The site on this guanylate kinase poses a problem of mixed chemistry. Leucine, valine and isoleucine lie exposed among serines and charged side chains, so a binder has to cover greasy surface while finding partners for the polar groups it takes out of water.

Target sequence: MNSKSKRSGRLFVISAPSGAGKTSLVNALLRADRSLIASISHTTRPKREGEKEGEHYYFCDRANFVAMQSKSAFLEHACVFGHLYGTSAESVDAHLSKGLDVVLEIDWQGARKVREKEPSVTSIFVLPPSRSALVERLLARGKDSSEEIQRRTNLAVDEISHFDEFDYVLVNDDFDEALVELTNIISSVRNGKLLPKSQVADLVARLLSDKSRFE

Starting design, a three-helix minibinder of 73 residues: SSEEERRRELYRTLKEYFRALRRQRRRRRGEDDDEDDEEEDEERAEEMMQVAEDFTEEELEELMRRIRARLAQ

This is the structural model for those sequences.
């Protein structure tokens, strides 16, 4: 029996540029909502200190990842900075079949691929409230050189340019307000209620620092 | 000009921030400050001014405000 035809859970994608505060928001959402679970990605990236198998990622070598690709095991996969990342279709379907809602924390490229295979997915993009907030948040991490901050800022600009591919756009300025808004989106989708899309074109223009690029 | 004033203020704010961050790390390690460390703070501040090179006056003011809020913590 096709478990997709019997599932009651909903699939969500949440994407954000570096410095938008997505991870903290999603962690708070997951702690507050027992019906929502994060999907754990497979990666070929070496495990870092403090990371745990099955909690942060399923760490695998490239051969195993490619074997999963050849069996069409991923809803989406991507190469990011020379490492492979993928979302197991079987794992996601198992959770949805139990009536759990599933959050995928993936970038805009993965979000696009998931939307192709799962048209009913709800996608959410998290923006920083300003370039100054983006830079300050990257600076506050304390570990990056100015060159790395510049590189991450440039990557964030590219990621932000894809905001209009998402169903909802959330601005993370005040953490508690952003969490309420994210919770409201999740709740409304569960109830079959469409929320108005956010009006963020002017903010995005300022984040990209060149209005002419929108033409 | 007013924008040049804001940039000089940001530069001083960044130096103060990097000095505070460096002193916090050194306290954890039990090390003392010296003059070469202040030159490092200046270099990091100058590099960050390039990151904000095309910021408007309003964006410079916001960045300073956010950094100062962190210093107050």
């Amino acid at each position: 029996m096709n478990s997709k035809s019997k599932r009651s859970g909903r699939l969500f994608v949440i994407s954000a540029p570096s410095g938008a505060g997505k991870t903290s928001l999603v962690n708070a959402l997951l702690r507050a909502d027992r019906s929502l679970i994060a999907s754990i990605s497979h990666t070929t990236r070496p495990k870092r200190e403090g990371e745990k198998e099955g909690e942060h990622y399923y760490f695998c070598d490239r051969a195993n990842f490619v074997a999963m690709q050849s069996k069409s095991a991923f809803l989406e996969h991507a190469c990011v900075f020379g490492h492979l990342y993928g979302t197991s279709a079987e794992s996601v379907d198992a959770h949805l079949s139990k009536g759990l809602d599933v959050v995928l924390e993936i970038d805009w490229q993965g979000a696009r691929k998931v939307r192709e295979k799962e048209p009913s997915v709800t996608s959410i993009f998290v923006l920083p409230p300003s370039r100054s907030a983006l830079v300050e948040r990257l600076l506050a991490r304390g570990k990056d050189s100015s060159e790395e901050i510049q590189r991450r800022t440039n990557l964030a600009v590219d990621e932000i340019s894809h905001f209009d591919e998402f169903d909802y756009v959330l601005v993370n300025d005040d953490f508690d307000e952003a969490l309420v808004e994210l919770t409201n989106i999740i709740s409304s989708v569960r109830n079959g209620k469409l929320l108005p899309k956010s009006q963020v074109a002017d903010l995005v223009a300022r984040l990209l620092s060149d209005k002419s690029r929108f033409e | 000009s007013s924008e040049e004033e804001r940039r000089r203020e940001l530069y001083r704010t960044l130096k103060e921030y990097f000095r505070a961050l460096r002193r916090q790390r050194r306290r954890r390690r039990g090390e003392d400050d010296d003059e070469d460390d202040e030159e490092e703070d200046e270099e990091r501040a100058e590099e960050m001014m390039q990151v904000a090179e095309d910021f408007t006056e309003e964006e410079l003011e916001e960045l300073m405000r956010r950094i100062r809020a962190r210093l107050a913590q």

All structures and binding effects here come from computation, and none has been measured at the bench.

Every changed residue belongs to the binder, and every residue numbered above 73 belongs to the target. In the starting model, the binder's first two helices meet around the target's Leu139, a loop approaches Arg131, and the third helix runs from Ser130 to Ala140. Each round alters the reference, the best design so far, and its changes are kept only if they improve on it.

Round 1 puts glutamate in place of Arg44, which grazes the target's Asp144 and Ser146, and aspartate in place of Glu59, which forms a salt bridge with Arg131 and a backbone hydrogen bond with Ser132. Under these changes, the predicted interface becomes much weaker. Asp59 keeps the hydrogen bond but loses the bridge, probably because it is one methylene shorter. Glu44 only brushes Ser146 and may share the blame.

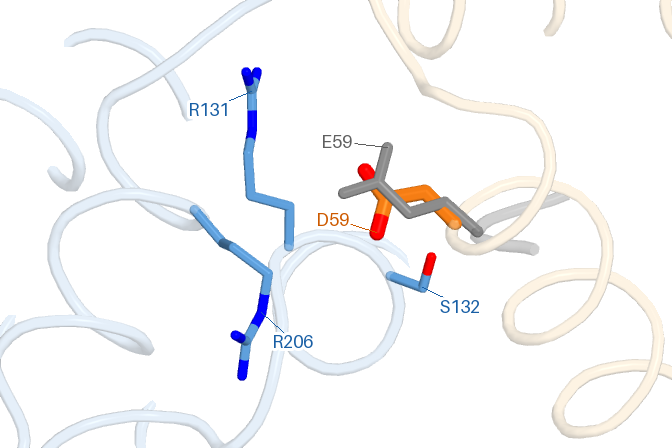
Aspartate in place of Glu59 near Arg131 and Ser132, with the old side chain gray, the new one orange and target residues blue. These views use one predicted model apiece and draw its polar contacts as dashes; the text follows the consensus of the predictions, so the two can differ.

Round 2 tries threonine in place of both Met48, which lies against Leu139, Ser146 and Ile149, and Glu62, which hydrogen-bonds to Ser130 and rests on Ser132. My guess, from the model, is that this weakens binding. Thr48 reaches only Leu139, and Thr62 loses the Ser130 bond. Threonine seems too short for either job, and contacts gained elsewhere do not compensate.

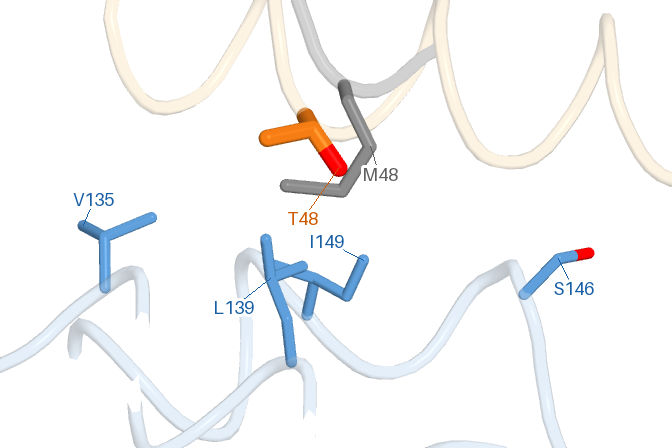
Threonine in place of Met48, with Leu139, Ser146 and Ile149.

Round 3 has phenylalanine in place of Tyr17, which sits against Leu139, and glutamate in place of Arg28, which has no lasting target contact. If we introduce these, we expect tighter binding, and this design becomes the reference. Phe17 still covers Leu139 and Glu28 stays off the target. Shedding a hydroxyl may suit the greasy patch, but the contacts show no clear cause, and neither change is tested alone.

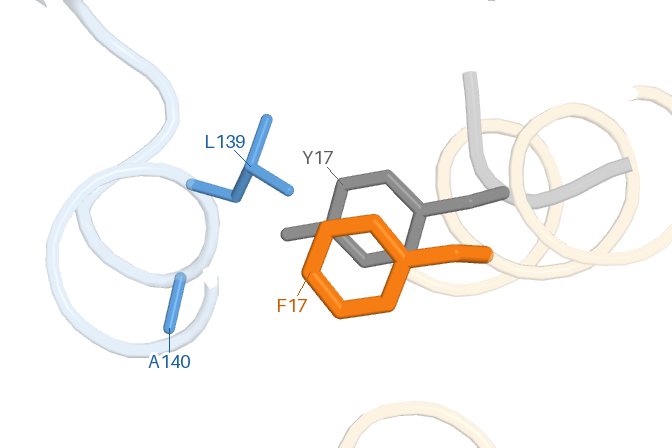
Phenylalanine in place of Tyr17, beside Leu139 and Ala140.

Round 4 brings alanine in place of Leu21, threonine in place of Glu59, aspartate in place of Glu62 and phenylalanine in place of Arg70. Leu21 skims Leu139 and Gly142, the glutamates hold Arg131 and Ser130, and Arg70 pairs with Glu136. Per the calculation, the set appears to compromise binding severely. No reliable bound arrangement emerges, so new contacts cannot be read. Disturbing several polar anchors together is a plausible cause.

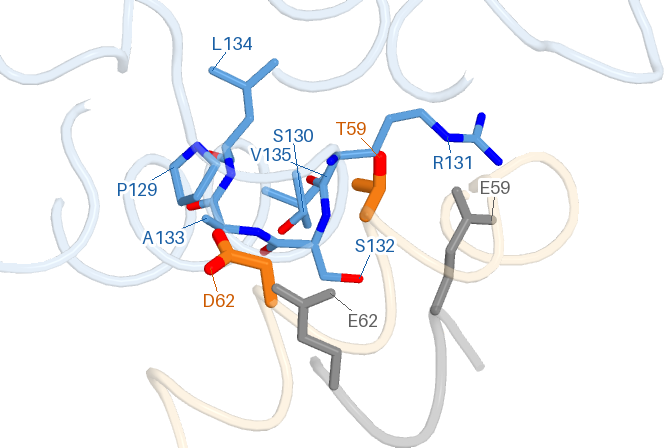
Threonine in place of Glu59 and aspartate in place of Glu62, overlaid on the reference pose near Ser130, Arg131 and Ser132.

Round 5 puts glutamine in place of Leu21, leucine in place of Ala52, asparagine in place of Asp54 and leucine in place of Ile67. Leu21 and Ile67 touch the Leu139 region lightly, and Ala52 makes no steady contact. Asp54 holds Arg131 by a salt bridge and a backbone hydrogen bond, but lies near the like-charged Asp210. Under these changes, the modelled interface becomes stronger, and all four enter the reference.

Gln21 hydrogen-bonds to the backbone of Leu139, and Leu52 settles against Val135 as the binder's Phe55 leaves it. Asn54 keeps the backbone bond, giving up the bridge along with the likely repulsion from Asp210. Leu67 remains marginal. The new bond, new packing and charge relief could each contribute.

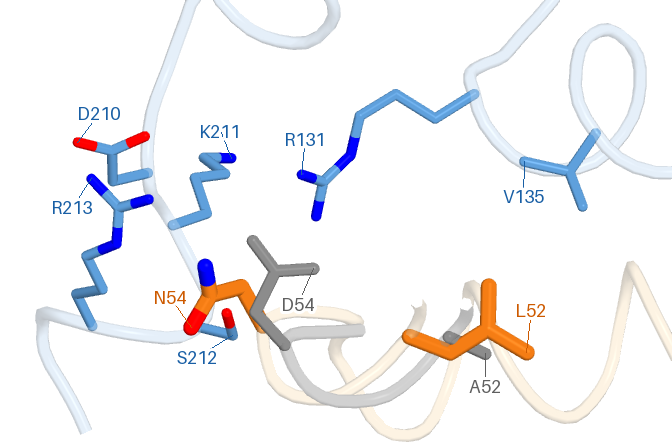
Asparagine in place of Asp54 and leucine in place of Ala52, with Arg131, Val135 and Asp210.

Round 6 tries proline in place of both Glu47 and Leu63, aspartate in place of Glu62 and glutamine in place of Arg66. Glu47 grazes Ser146, Glu62 bonds to Ser130, and Leu63 covers Ser132, Val135 and Glu136. Arg66 lies across Ala133 and Glu136, near Arg137, and forms a salt bridge with Asp173. My prediction is that this greatly weakens binding. The model finds no convincing placement. Prolines probably disrupt both helices, and glutamine has no charge to offer Asp173.

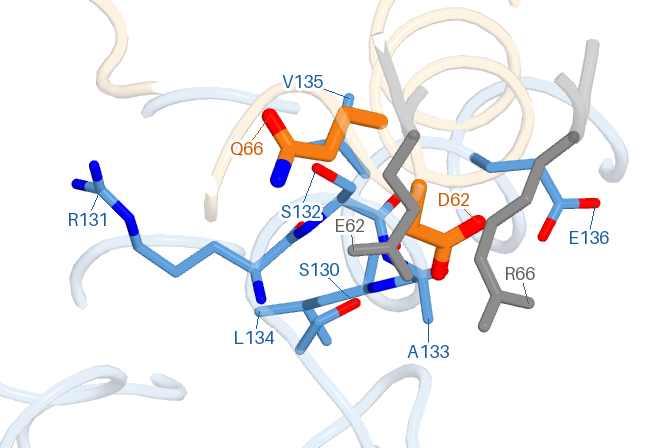
Glutamine in place of Arg66 and aspartate in place of Glu62, superimposed on the reference pose by Ser130, Ala133 and Glu136.

Round 7 has leucine in place of Phe17, methionine in place of Arg44, arginine in place of Glu62 and threonine in place of Arg70. Phe17 covers Leu139 and Ala140, Arg44 is peripheral, Glu62 bonds to Ser130, and Arg70 bridges to Glu136 while touching Ala140. If we make these changes, we expect far looser binding. Leu17 and Thr70 both miss Ala140, and Thr70 offers Glu136 only a hydrogen bond. Arg62 loses the Ser130 bond and Met44 stays marginal. The polar losses and reduced coverage likely add up.

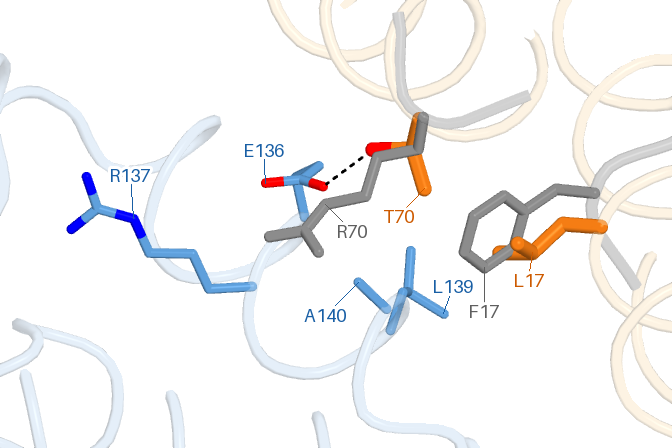
Threonine in place of Arg70 and leucine in place of Phe17, with Glu136, Leu139 and Ala140.

Round 8 puts glutamine in place of Asn54 and threonine in place of Glu59, both of which engage Arg131. Per the model, the pair appears to cost a great deal of binding. Gln54 loses the backbone bond and only skims Gln150, Asp210 and Lys211. Thr59 still touches Arg131 and bonds to Ser132 but cannot form a salt bridge. Mere contact with that arginine seems a poor substitute for polar pairing.

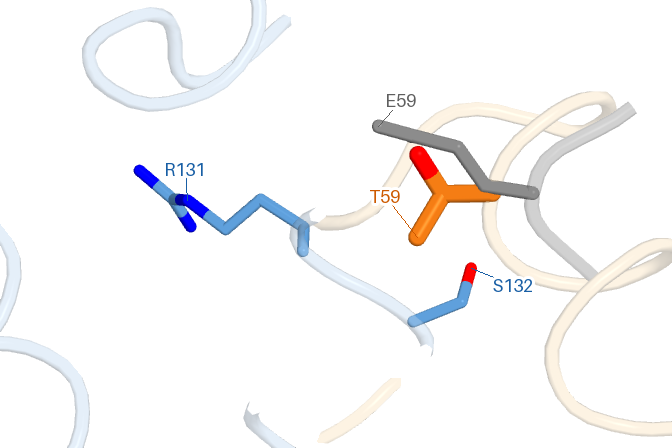
Threonine in place of Glu59, next to Arg131 and Ser132.

Round 9 tries glutamine in place of Glu47, which brushes Ser146, and lysine in place of Leu67, which brushes Glu136 and Leu139. Under these changes, the computed interface becomes much weaker, with no dependable pose. Such faint original contacts do not explain this. Lysine may bring charge where the binder's core needs a nonpolar group.

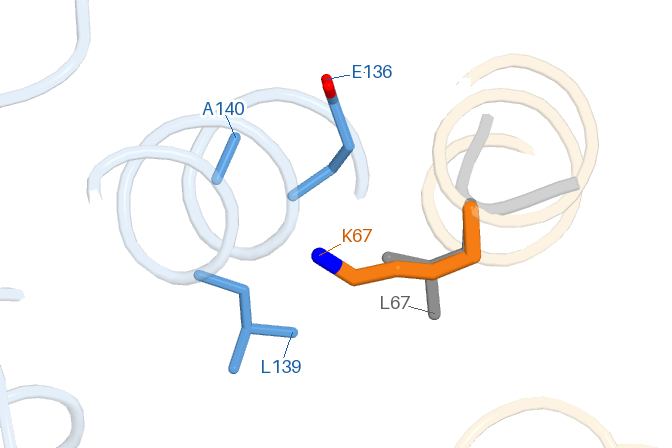
Lysine in place of Leu67, laid over the reference pose near Glu136 and Leu139.

Round 10 brings tryptophan in place of Asn54, a partner of Arg131, and asparagine in place of Arg66, the partner of Asp173. My guess, on the prediction, is that this sharply weakens binding. Trp54 leans on Lys211 instead, and Asn66 retains only Glu136. Asparagine presumably lacks both the reach and the charge for Asp173, though the lost Arg131 bond may matter too.

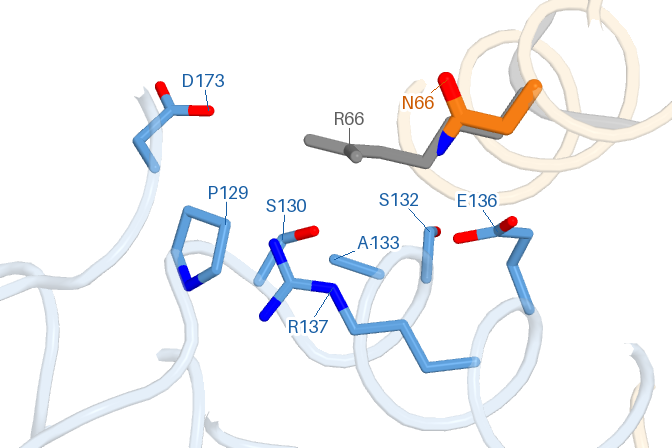
Asparagine in place of Arg66, with Ala133, Glu136 and Asp173.

Round 11 has tryptophan in place of Glu53, aspartate in place of Glu59, histidine in place of Arg66 and valine in place of Leu67. Glu53 has no regular contact, Glu59 and Arg66 bridge to Arg131 and Asp173, and Leu67 grazes the target. If we introduce these, we expect much looser binding. Trp53 skims Asp210 and Lys211, Val67 loses touch, and His66 rests on Ser132 and Glu136. Both bridges vanish, probably through lost reach or charge, and a new one from the binder's Glu3 to Lys211 does not make up for them.

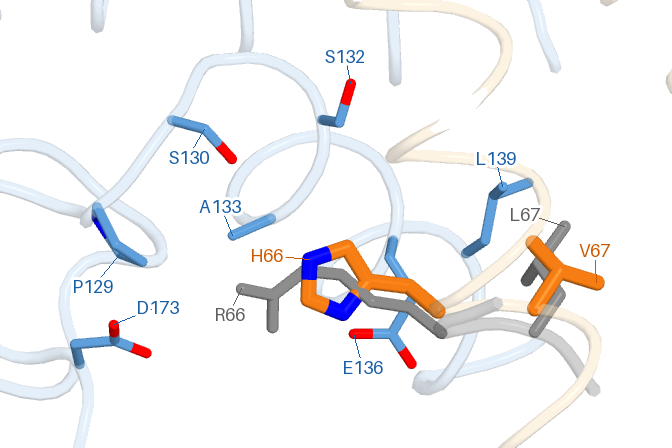
Histidine in place of Arg66 and valine in place of Leu67, with Ser132, Glu136, Leu139 and Asp173.

Round 12 puts valine in place of Leu14, which just reaches Leu139, and tyrosine in place of Arg66, which pairs with Asp173. Per the prediction, this appears to undermine binding badly, and no trustworthy complex forms. Tyrosine cannot supply the salt bridge, and valine may also unsettle the first helix.

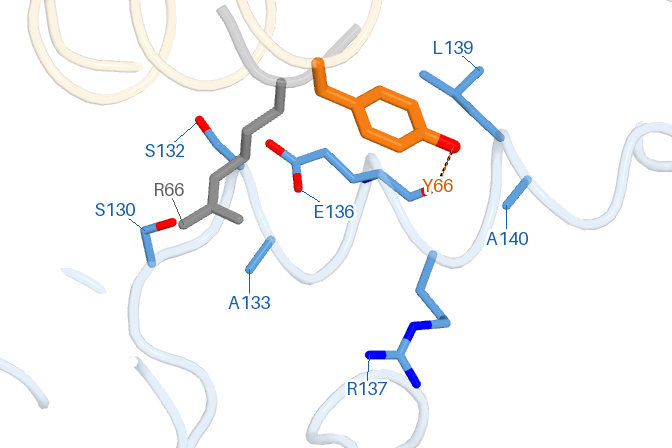
Tyrosine in place of Arg66, near Ala133, Glu136 and Arg137.

Round 13 tries glutamine in place of Arg44, at the fringe by Asp144 and Ser146, and isoleucine in place of Met48, which spans Leu139, Ser146 and Ile149. Under these changes, the predicted interface is about as strong as before, so the reference stands. Ile48 keeps methionine's partners, Gln44 leaves the target, and the binder's Glu47 gains a hydrogen bond to Ser146. Another sizeable aliphatic side chain apparently serves at position 48.

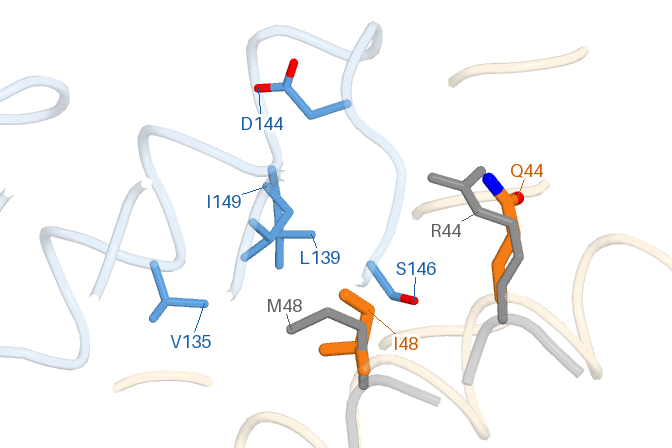
Isoleucine in place of Met48 and glutamine in place of Arg44, with Leu139, Asp144, Ser146 and Ile149.

Round 14 brings arginine in place of Glu3, histidine in place of Met48, and tyrosine in place of both Gln21 and Phe55. Glu3 is off the interface, Met48 covers Leu139, Ser146 and Ile149, Gln21 bonds to the Leu139 backbone, and Phe55 lies on Arg131 and Ser132. My computed guess is that this weakens binding greatly. The binder shifts, Tyr21 trades its hydrogen bond for contact with Gly142, and Tyr55 swaps Ser132 for Val135. Arg3 stays clear, and Asn54 loses its bond to Arg131. His48 keeps methionine's neighbours, but its polar ring may suit them poorly.

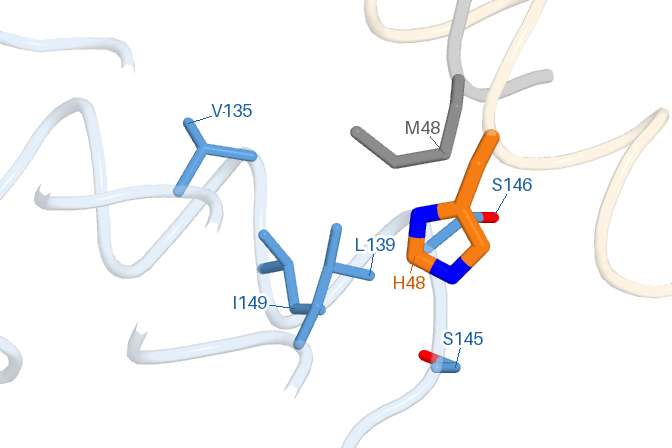
Histidine in place of Met48, among Leu139, Ser146 and Ile149.

Round 15 has tyrosine in place of Arg66, which bridges to Asp173, and arginine in place of Leu67, which skims Glu136 and Leu139. If we make both changes, we expect far looser binding. The model cannot settle on a complex. A positive charge one position along apparently cannot stand in for Arg66, perhaps because it points toward nonpolar surface.

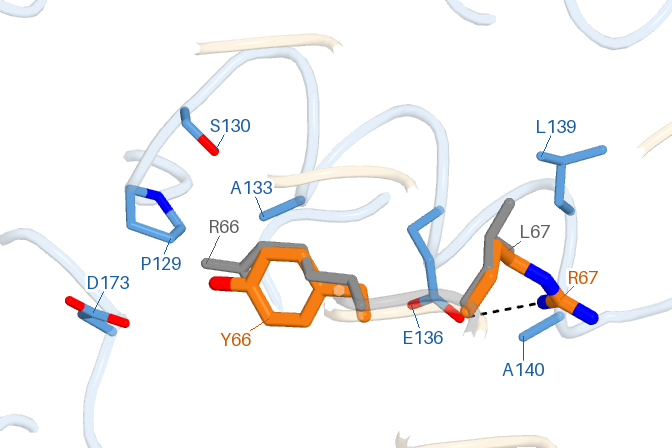
Tyrosine in place of Arg66 and arginine in place of Leu67, overlaid on the reference pose with Glu136, Leu139 and Asp173.

Round 16 puts glutamine in place of Phe18, glutamate in place of Gln21, lysine in place of Arg66 and methionine in place of Arg70. The first two engage Leu139, and the arginines pair with Asp173 and Glu136. Per the model, these appear to compromise binding heavily, leaving no credible pose. Gln18 makes a greasy contact polar, Glu21 cannot readily donate a hydrogen bond, and Met70 lacks charge. Lys66 keeps its charge, but cannot be judged separately in this company.

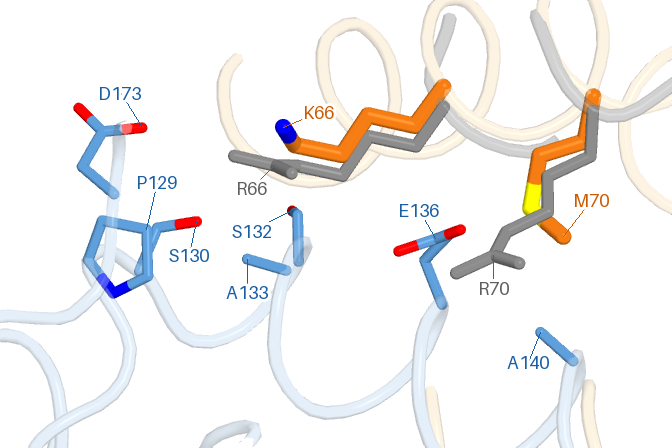
Lysine in place of Arg66 and methionine in place of Arg70, superimposed on the reference pose by Glu136, Ala140 and Asp173.

The best design overall is the reference from round 5, carrying Phe17, Gln21, Glu28, Leu52, Asn54 and Leu67. Its interface is modelled with confidence, and it is predicted to bind far better than the start.

Final sequence: SSEEERRRELYRTLKEFFRAQRRQRRRERGEDDDEDDEEEDEERAEEMMQVLENFTEEELEELMRRLRARLAQ

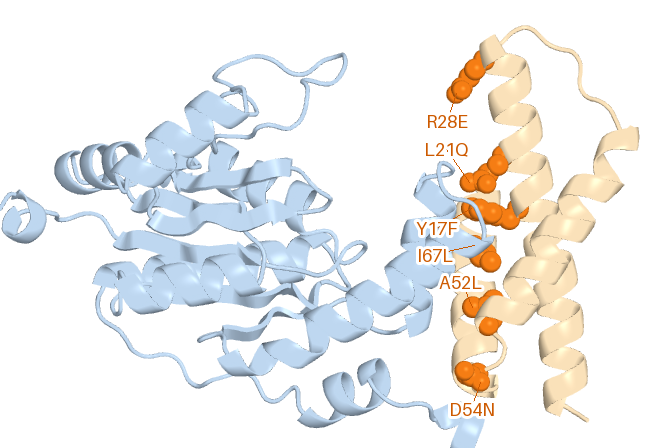
The final complex, with the target pale blue, the binder pale orange and side chains that differ from the start as orange spheres.

For this target, the predictions favor a nonpolar centre held by polar anchors. The binder's Phe17 and Phe18 cover the target's Leu139, methionine or isoleucine at 48 extends to Ile149, and Leu52 and Leu63 cover Val135. Around them, the models favor glutamine at 21 to bond with the Leu139 backbone, and asparagine at 54 with Phe55 beside Arg131. Along the third helix they favor long charged side chains: Glu59 for Arg131, Glu62 for Ser130, Arg66 for Asp173 and Arg70 for Glu136.

Changes always come in groups here, so individual preferences remain inferences. With that limit, the predictions argue against shortening or replacing the charged anchors, putting polar groups at 18 or 48, enlarging residue 54, placing a positive charge at 67, and introducing proline into the helices.